# Fitting a nanobody to a helical site on an ABM domain

The site posed a mixed chemical problem: its helices placed greasy leucine, methionine and phenylalanine beside polar and charged groups. A binder had to cover the former without stranding the latter away from water.

The target was an ABM domain-containing protein from Gammaproteobacteria: MSFQLLVQFPVKPDQVDGFLQLLQGAKSRIAAAEGCEGVEVLHSTENPGKVVLSEIWQSKELHDAYAEKMRASGSMNAMAEFLAGAPESEFFEIS

The starting nanobody was: QVQLQESGGGLVQAGGSLRLSCAASGNIEDLNLLGWYRQAPGKEREFVAAITLIGSSGYADSVKGRFTISRDNAKNTVYLQMNSLKPEDTAVYYCASILSGYWGQGTQVTVSS

Computed backbone of the complex, before any changes:
Amino acid sequence: MSFQLLVQFPVKPDQVDGFLQLLQGAKSRIAAAEGCEGVEVLHSTENPGKVVLSEIWQSKELHDAYAEKMRASGSMNAMAEFLAGAPESEFFEIS
Amino acid sequence: QVQLQESGGGLVQAGGSLRLSCAASGNIEDLNLLGWYRQAPGKEREFVAAITLIGSSGYADSVKGRFTISRDNAKNTVYLQMNSLKPEDTAVYYCASILSGYWGQGTQVTVSS
Repeated sequence: MSFQLLVQFPVKPDQVDGFLQLLQGAKSRIAAAEGCEGVEVLHSTENPGKVVLSEIWQSKELHDAYAEKMRASGSMNAMAEFLAGAPESEFFEIS
Repeated sequence: QVQLQESGGGLVQAGGSLRLSCAASGNIEDLNLLGWYRQAPGKEREFVAAITLIGSSGYADSVKGRFTISRDNAKNTVYLQMNSLKPEDTAVYYCASILSGYWGQGTQVTVSS
């Protein structure tokens, strides 16, 4: 059973273009991770600061392994400086 | 494959300035978010500053207003201008391709009082 992860980023207004470009570059790397089945970058048409990273994973465990590597590398601290607040995420079962 | 080569470290008195350089090469996707981390003896490596391909930048709170990150995309080089240096800035500074997880070998910055 595949899982959909949506990660919502509240991006600082003056950082949106840079953050979108950054996520387009990250897309290939996430897609290559073990267990990832797809990645899309979404930008809200109604809220210019809202960016969503949509990921499809074979399992939560494989996602958690990738996420731990990113946390351990300090990448999250670097990304946080582009955000107006904490990201929010949720897993969904794909029906 | 990413290669990162730091330069510009050294010994400087408190209140002084240094400019670090990092020559980067690799796939453009891996050079999208470049930046600097630092590690003092006995401490964990900590984020210092990052800059995107189009020039958007972010800084750790401890260096805001004192450090400026910039990049020259024609040369694939990232710079860290460090002003008003303090002894607590003493560390090995690493250039990084942040989301790709590549690191340089580091350059020592020592700030004496």

All structures were modelled, so every effect on binding is a prediction. Numbering is sequential along each chain, not by antibody convention.

Initially, binder Leu33 (CDR1), Thr52 (CDR2) and Leu99 (CDR3) together covered target Leu22, Met79 and Phe82. Each candidate carried substitutions in the nanobody and was compared with the working design, the best up to that point.

## Leu53Gln and Leu99Ala

This pair left predicted affinity essentially unchanged and was not kept. In CDR2, Gln53 only grazed target Gln21, where leucine had rested. Ala99 gave up target Leu22 and Met79 but gained a backbone hydrogen bond to target Arg29, perhaps compensating.

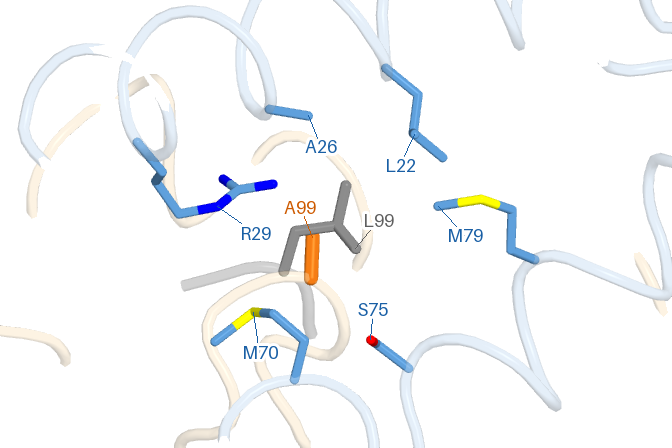
Leu99Ala near target Leu22, Arg29 and Met79, with the old side chain gray, the new orange and the target blue. Here and below, any dashes link polar atoms that lie close in one sampled model; the text follows the consensus of the predictions, so the two can differ.

## Glu29Gln and Leu99Tyr

The modelled interaction got weaker. Glu29 in CDR1 had hydrogen-bonded to target Ser28, and Leu99 had met target Leu22 and Met79. The candidate could not be placed reliably, leaving the cause unknown.

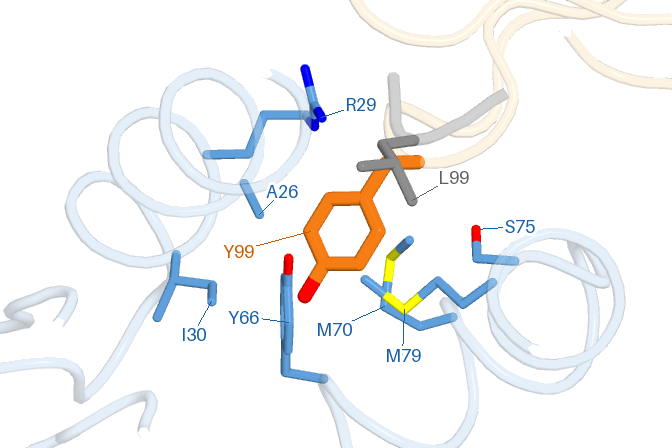
Leu99Tyr near target Tyr66, Met70 and Met79.

## Ser56Leu and Leu99Val

These substitutions were expected to hurt. Leucine removed the CDR2 hydroxyl near target Gln15, a hydrogen-bond partner of Ser56, while valine shortened residue 99. The new contacts were too uncertain to read.

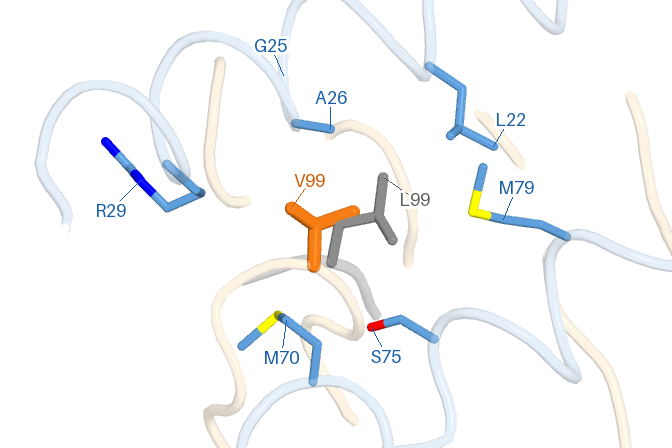
Leu99Val near target Leu22 and Met79.

## Thr52Ser and Leu99Ile

Predicted affinity was much lower. Thr52 had touched target Gly18 and Phe82. Serine lacks its methyl group, and isoleucine branches closer to the backbone than leucine, but no dependable arrangement emerged to implicate either.

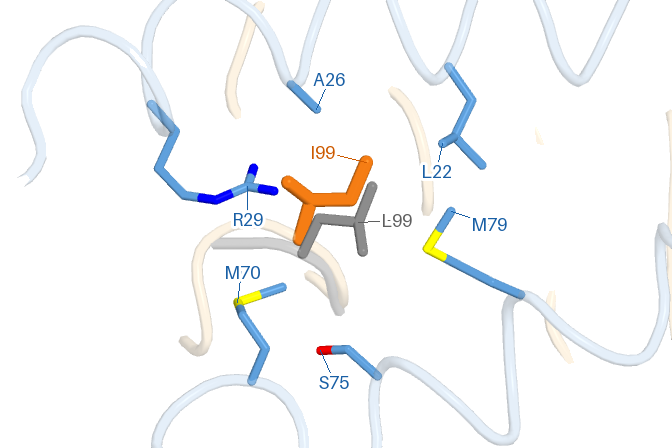
Leu99Ile, overlaid on the earlier design's pose, near target Leu22 and Met79.

## Ala50Tyr

Alone, this substitution weakened the modelled interaction. Ala50 in CDR2 had lain just within reach of target Ala78 and Phe82. A ring may have crowded that space, although its placement was uncertain.

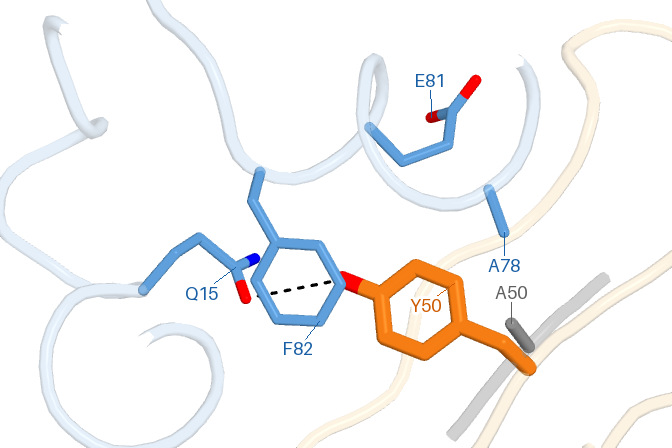
Ala50Tyr near target Ala78, Glu81 and Phe82.

## Asn32Ile

Predicted affinity was higher, and this candidate became the working design. Asn32 in CDR1 had hydrogen-bonded to the backbone of target Gln21 and touched target Leu22; isoleucine lay against both residues.

The backbones of binder Leu53 and Ile54 gained hydrogen bonds to target Gln21, while those to target Ser28 and Gln15 from binder Glu29 and Ser56 disappeared. Isoleucine probably helped the loops settle around the glutamine.

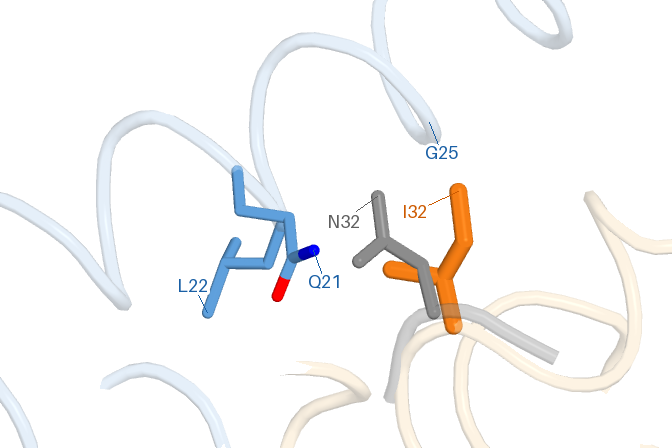
Asn32Ile beside target Gln21, Leu22 and Gly25.

## Tyr59Phe

Removing this CDR2 hydroxyl made no appreciable predicted difference, so tyrosine stayed. Either ring only brushed target Glu81, suggesting that the hydroxyl contributed little.

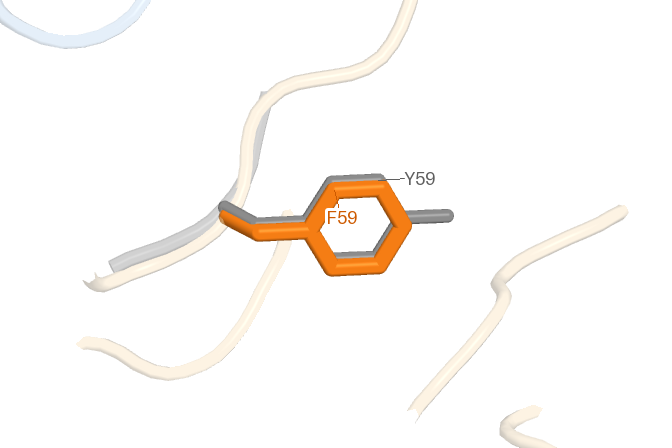
Tyr59Phe, with no target residue close enough to draw.

## Ala50Ser and Leu99Ile

The modelled interaction got far weaker. Ala50 had been near target Ala78, and Leu99 now lay against target Gly25 and Arg29. No trustworthy complex emerged. Both Ile99 candidates had fared very poorly, casting suspicion on isoleucine without isolating it.

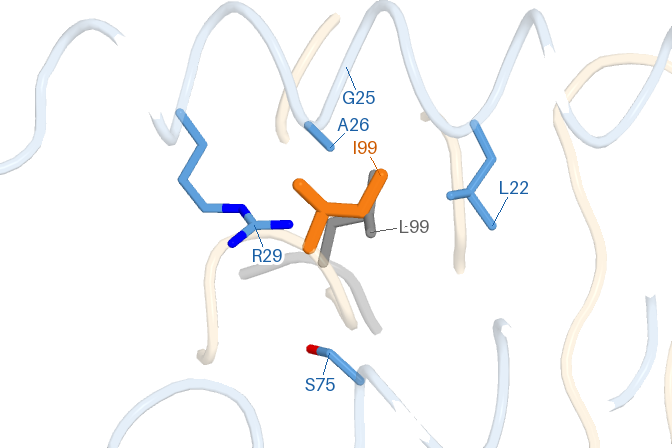
Leu99Ile near target Leu22, Gly25 and Arg29.

## Glu29Asp and Gly58Ala

This pair was expected to help, and both substitutions were carried forward. Asp29, like the glutamate, only skimmed target Ser28 and Arg29. In CDR2, Ala58 pressed against target Glu81 and Phe82, which glycine had scarcely reached. Its methyl plausibly filled a gap, though neither change was tested alone against this working design.

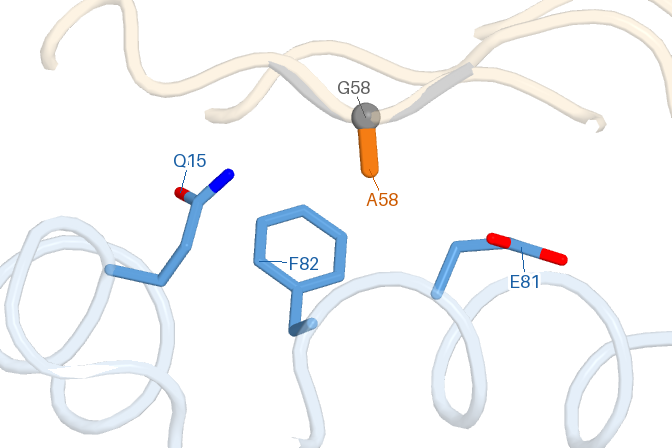
Gly58Ala beside target Gln15, Glu81 and Phe82.

## Leu33Phe and Ser100Gly

Predicted affinity held about level, and the working design stood. Phe33 added target Ala78 to leucine's contacts with target Leu22 and Phe82, but binder Ile32 lost touch with that Leu22. Residue 100 in CDR3 remained marginal to target Arg29.

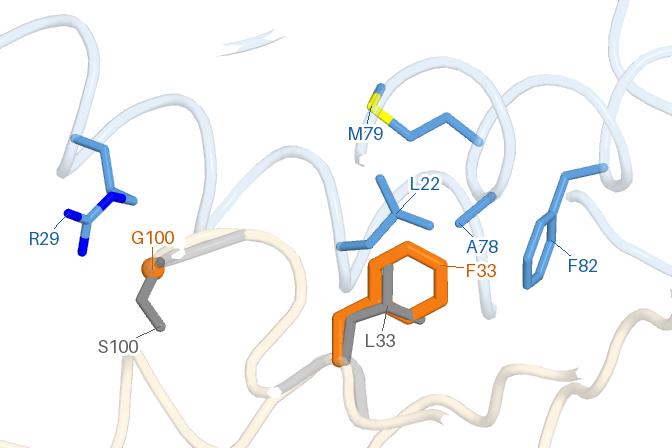
Leu33Phe and Ser100Gly near target Leu22, Arg29, Ala78 and Phe82.

## Tyr59Leu and Leu99Trp

Together these lowered predicted affinity. Residue 59 still only grazed target Glu81. Trp99 reached further than leucine, touching target Leu22, Met70 and Met79 among others, and hydrogen-bonding to the Leu22 backbone. However, binder Ile32 lost target Leu22 and binder Leu33 lost target Phe82, so the large ring may have gained contacts at its neighbours' expense.

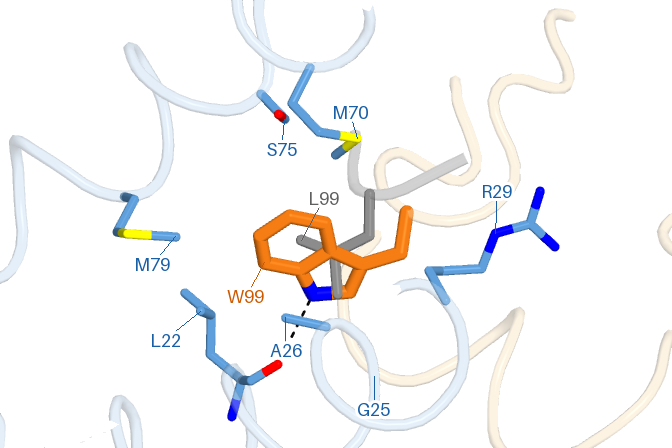
Leu99Trp among target Leu22, Gly25, Met70 and Met79.

## Ala58Leu and Tyr59Asn

These changes were expected to hurt badly. Leucine may have overfilled the space where Ala58 met target Glu81 and Phe82, but the candidate's position was unresolved, and losing the Tyr59 ring could also have mattered.

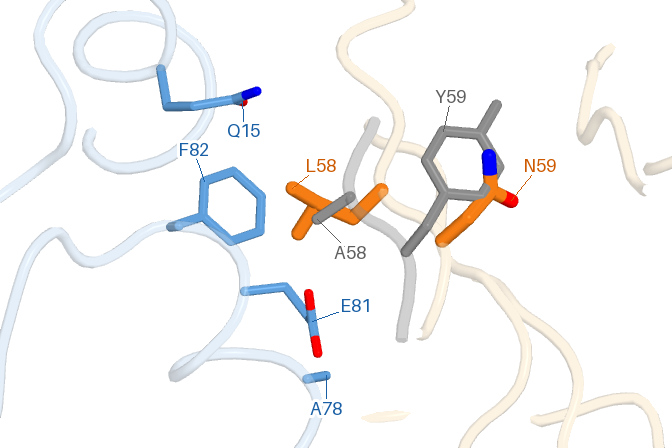
Ala58Leu and Tyr59Asn near target Ala78, Glu81 and Phe82.

## Asp29Glu and Ile32Asn

Restoring these original residues weakened the modelled interaction. Glu29 regained its hydrogen bond to target Ser28, and Asn32 bonded to target Gln21 and the Leu22 backbone. Yet binder residues 53 and 54 lost their backbone bonds to that glutamine, again suggesting that this arrangement mattered.

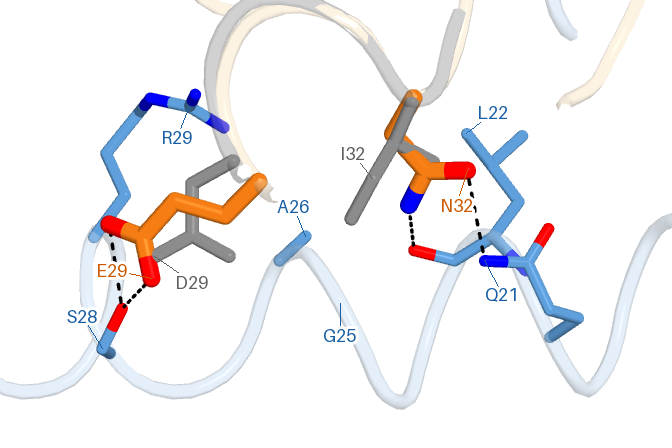
Ile32Asn and Asp29Glu near target Gln21, Leu22, Ser28 and Arg29.

## Thr52Val and Leu53Lys

The modelled interaction got stronger, and both substitutions entered the working design. Valine, with a methyl in place of threonine's hydroxyl, kept target Gly18 and Phe82 and added target Gln21. Lys53 retained the backbone bond to that glutamine. A nonpolar residue 52 plausibly suited this patch, but the pair shared the credit.

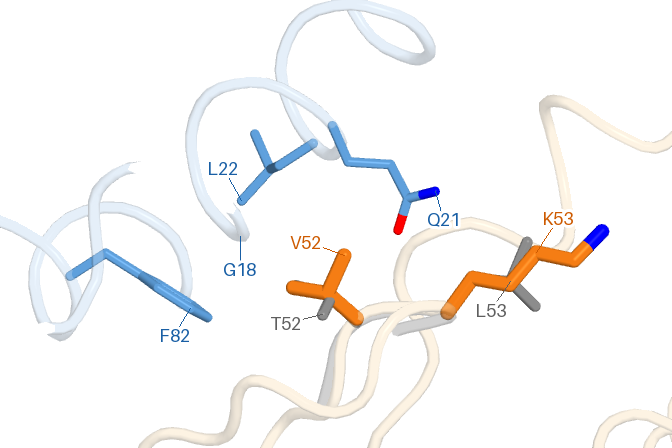
Thr52Val and Leu53Lys near target Gly18, Gln21 and Phe82.

## Asp30Ser and Ile32Leu

Predicted affinity fell sharply. Asp30 in CDR1 had formed a salt bridge with target Arg29, whereas serine made no lasting contact, and binder Asp29 slipped from target Ser28. Leu32 still touched target Gln21, making the lost charge the likelier cause.

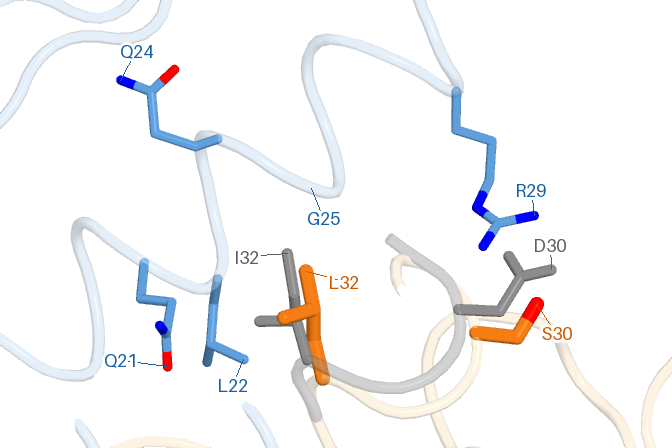
Ile32Leu and Asp30Ser near target Gln21, Gly25 and Arg29.

## Ile32Phe and Gly101Val

This candidate's predicted affinity was far lower. Phe32 kept target Gln21 and added Gly25. In CDR3, Val101 met target Met70 and Ser73, where glycine had only brushed the serine. Binder Leu33 again lost target Phe82, but the contacts did not fully explain so large a drop.

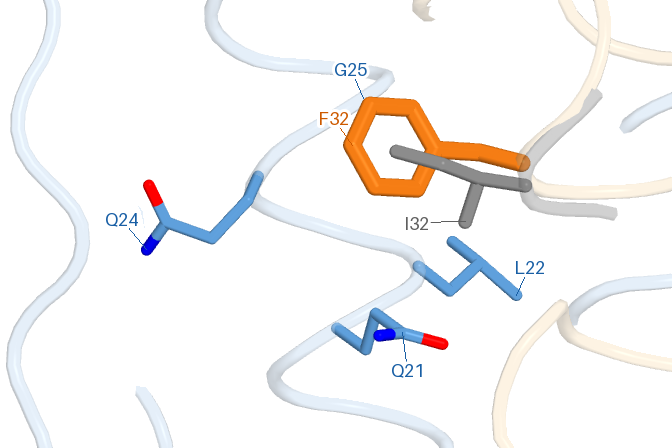
Ile32Phe beside target Gln21, Gln24 and Gly25.

## Ile54Val

This single substitution was expected to hurt and was not adopted. Valine preserved the contact and backbone bond with target Gln21 but no longer reached target Asp17 and Gly18. Isoleucine's extra carbon apparently provided useful coverage.

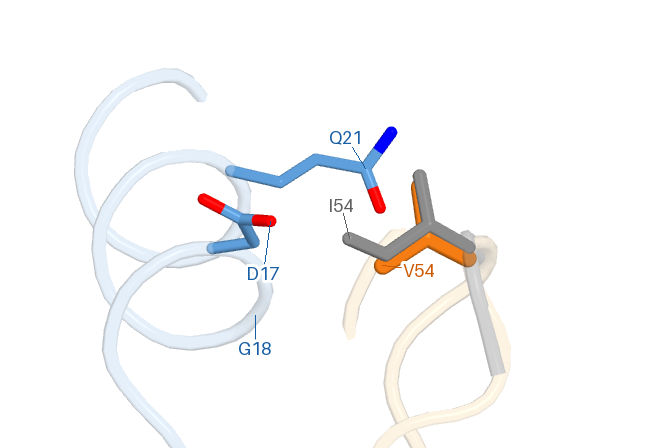
Ile54Val near target Asp17, Gly18 and Gln21.

## The resulting design

The best design combined Glu29Asp, Asn32Ile, Thr52Val, Leu53Lys and Gly58Ala. Its predicted affinity was much higher than at the start, and its interface was modelled with confidence.

Its sequence was: QVQLQESGGGLVQAGGSLRLSCAASGNIDDLILLGWYRQAPGKEREFVAAIVKIGSSAYADSVKGRFTISRDNAKNTVYLQMNSLKPEDTAVYYCASILSGYWGQGTQVTVSS

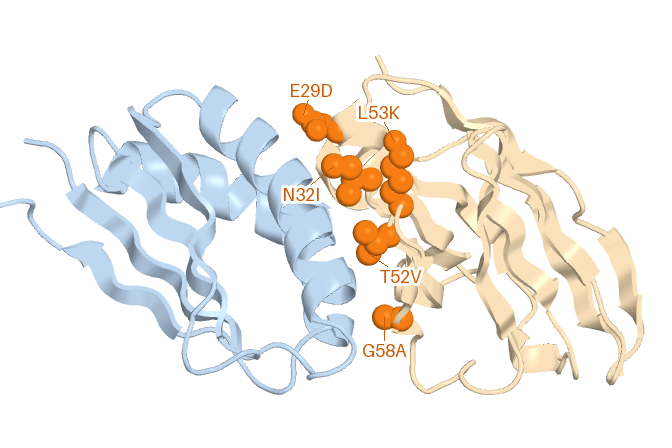
The final complex, with the target pale blue, the binder pale orange and substituted side chains as orange spheres.

## What this target wanted

The predictions favored aliphatic side chains around target Gln21: binder Ile32, Val52 and Ile54, with backbone hydrogen bonds from residues 53 and 54. Binder Leu33, Val52 and the small Ala58 covered target Phe82, while Leu33 and Leu99 covered target Leu22. Binder Phe47 and Ile98 met target Ala78. Polar support came from an acidic residue 30 facing target Arg29, and from binder Asp29 and Tyr37 bonding to target Ser28 and the Gly74 backbone.

The clearest things to avoid were enlarging Ala50 to tyrosine and shortening Ile54. Paired substitutions also cautioned against removing the charge at 30, adding bulk at 32, 58 or 101, and placing aromatic or β-branched residues at 99. Extra contacts were not favored when they came with a loss of the Leu33 contact to target Phe82.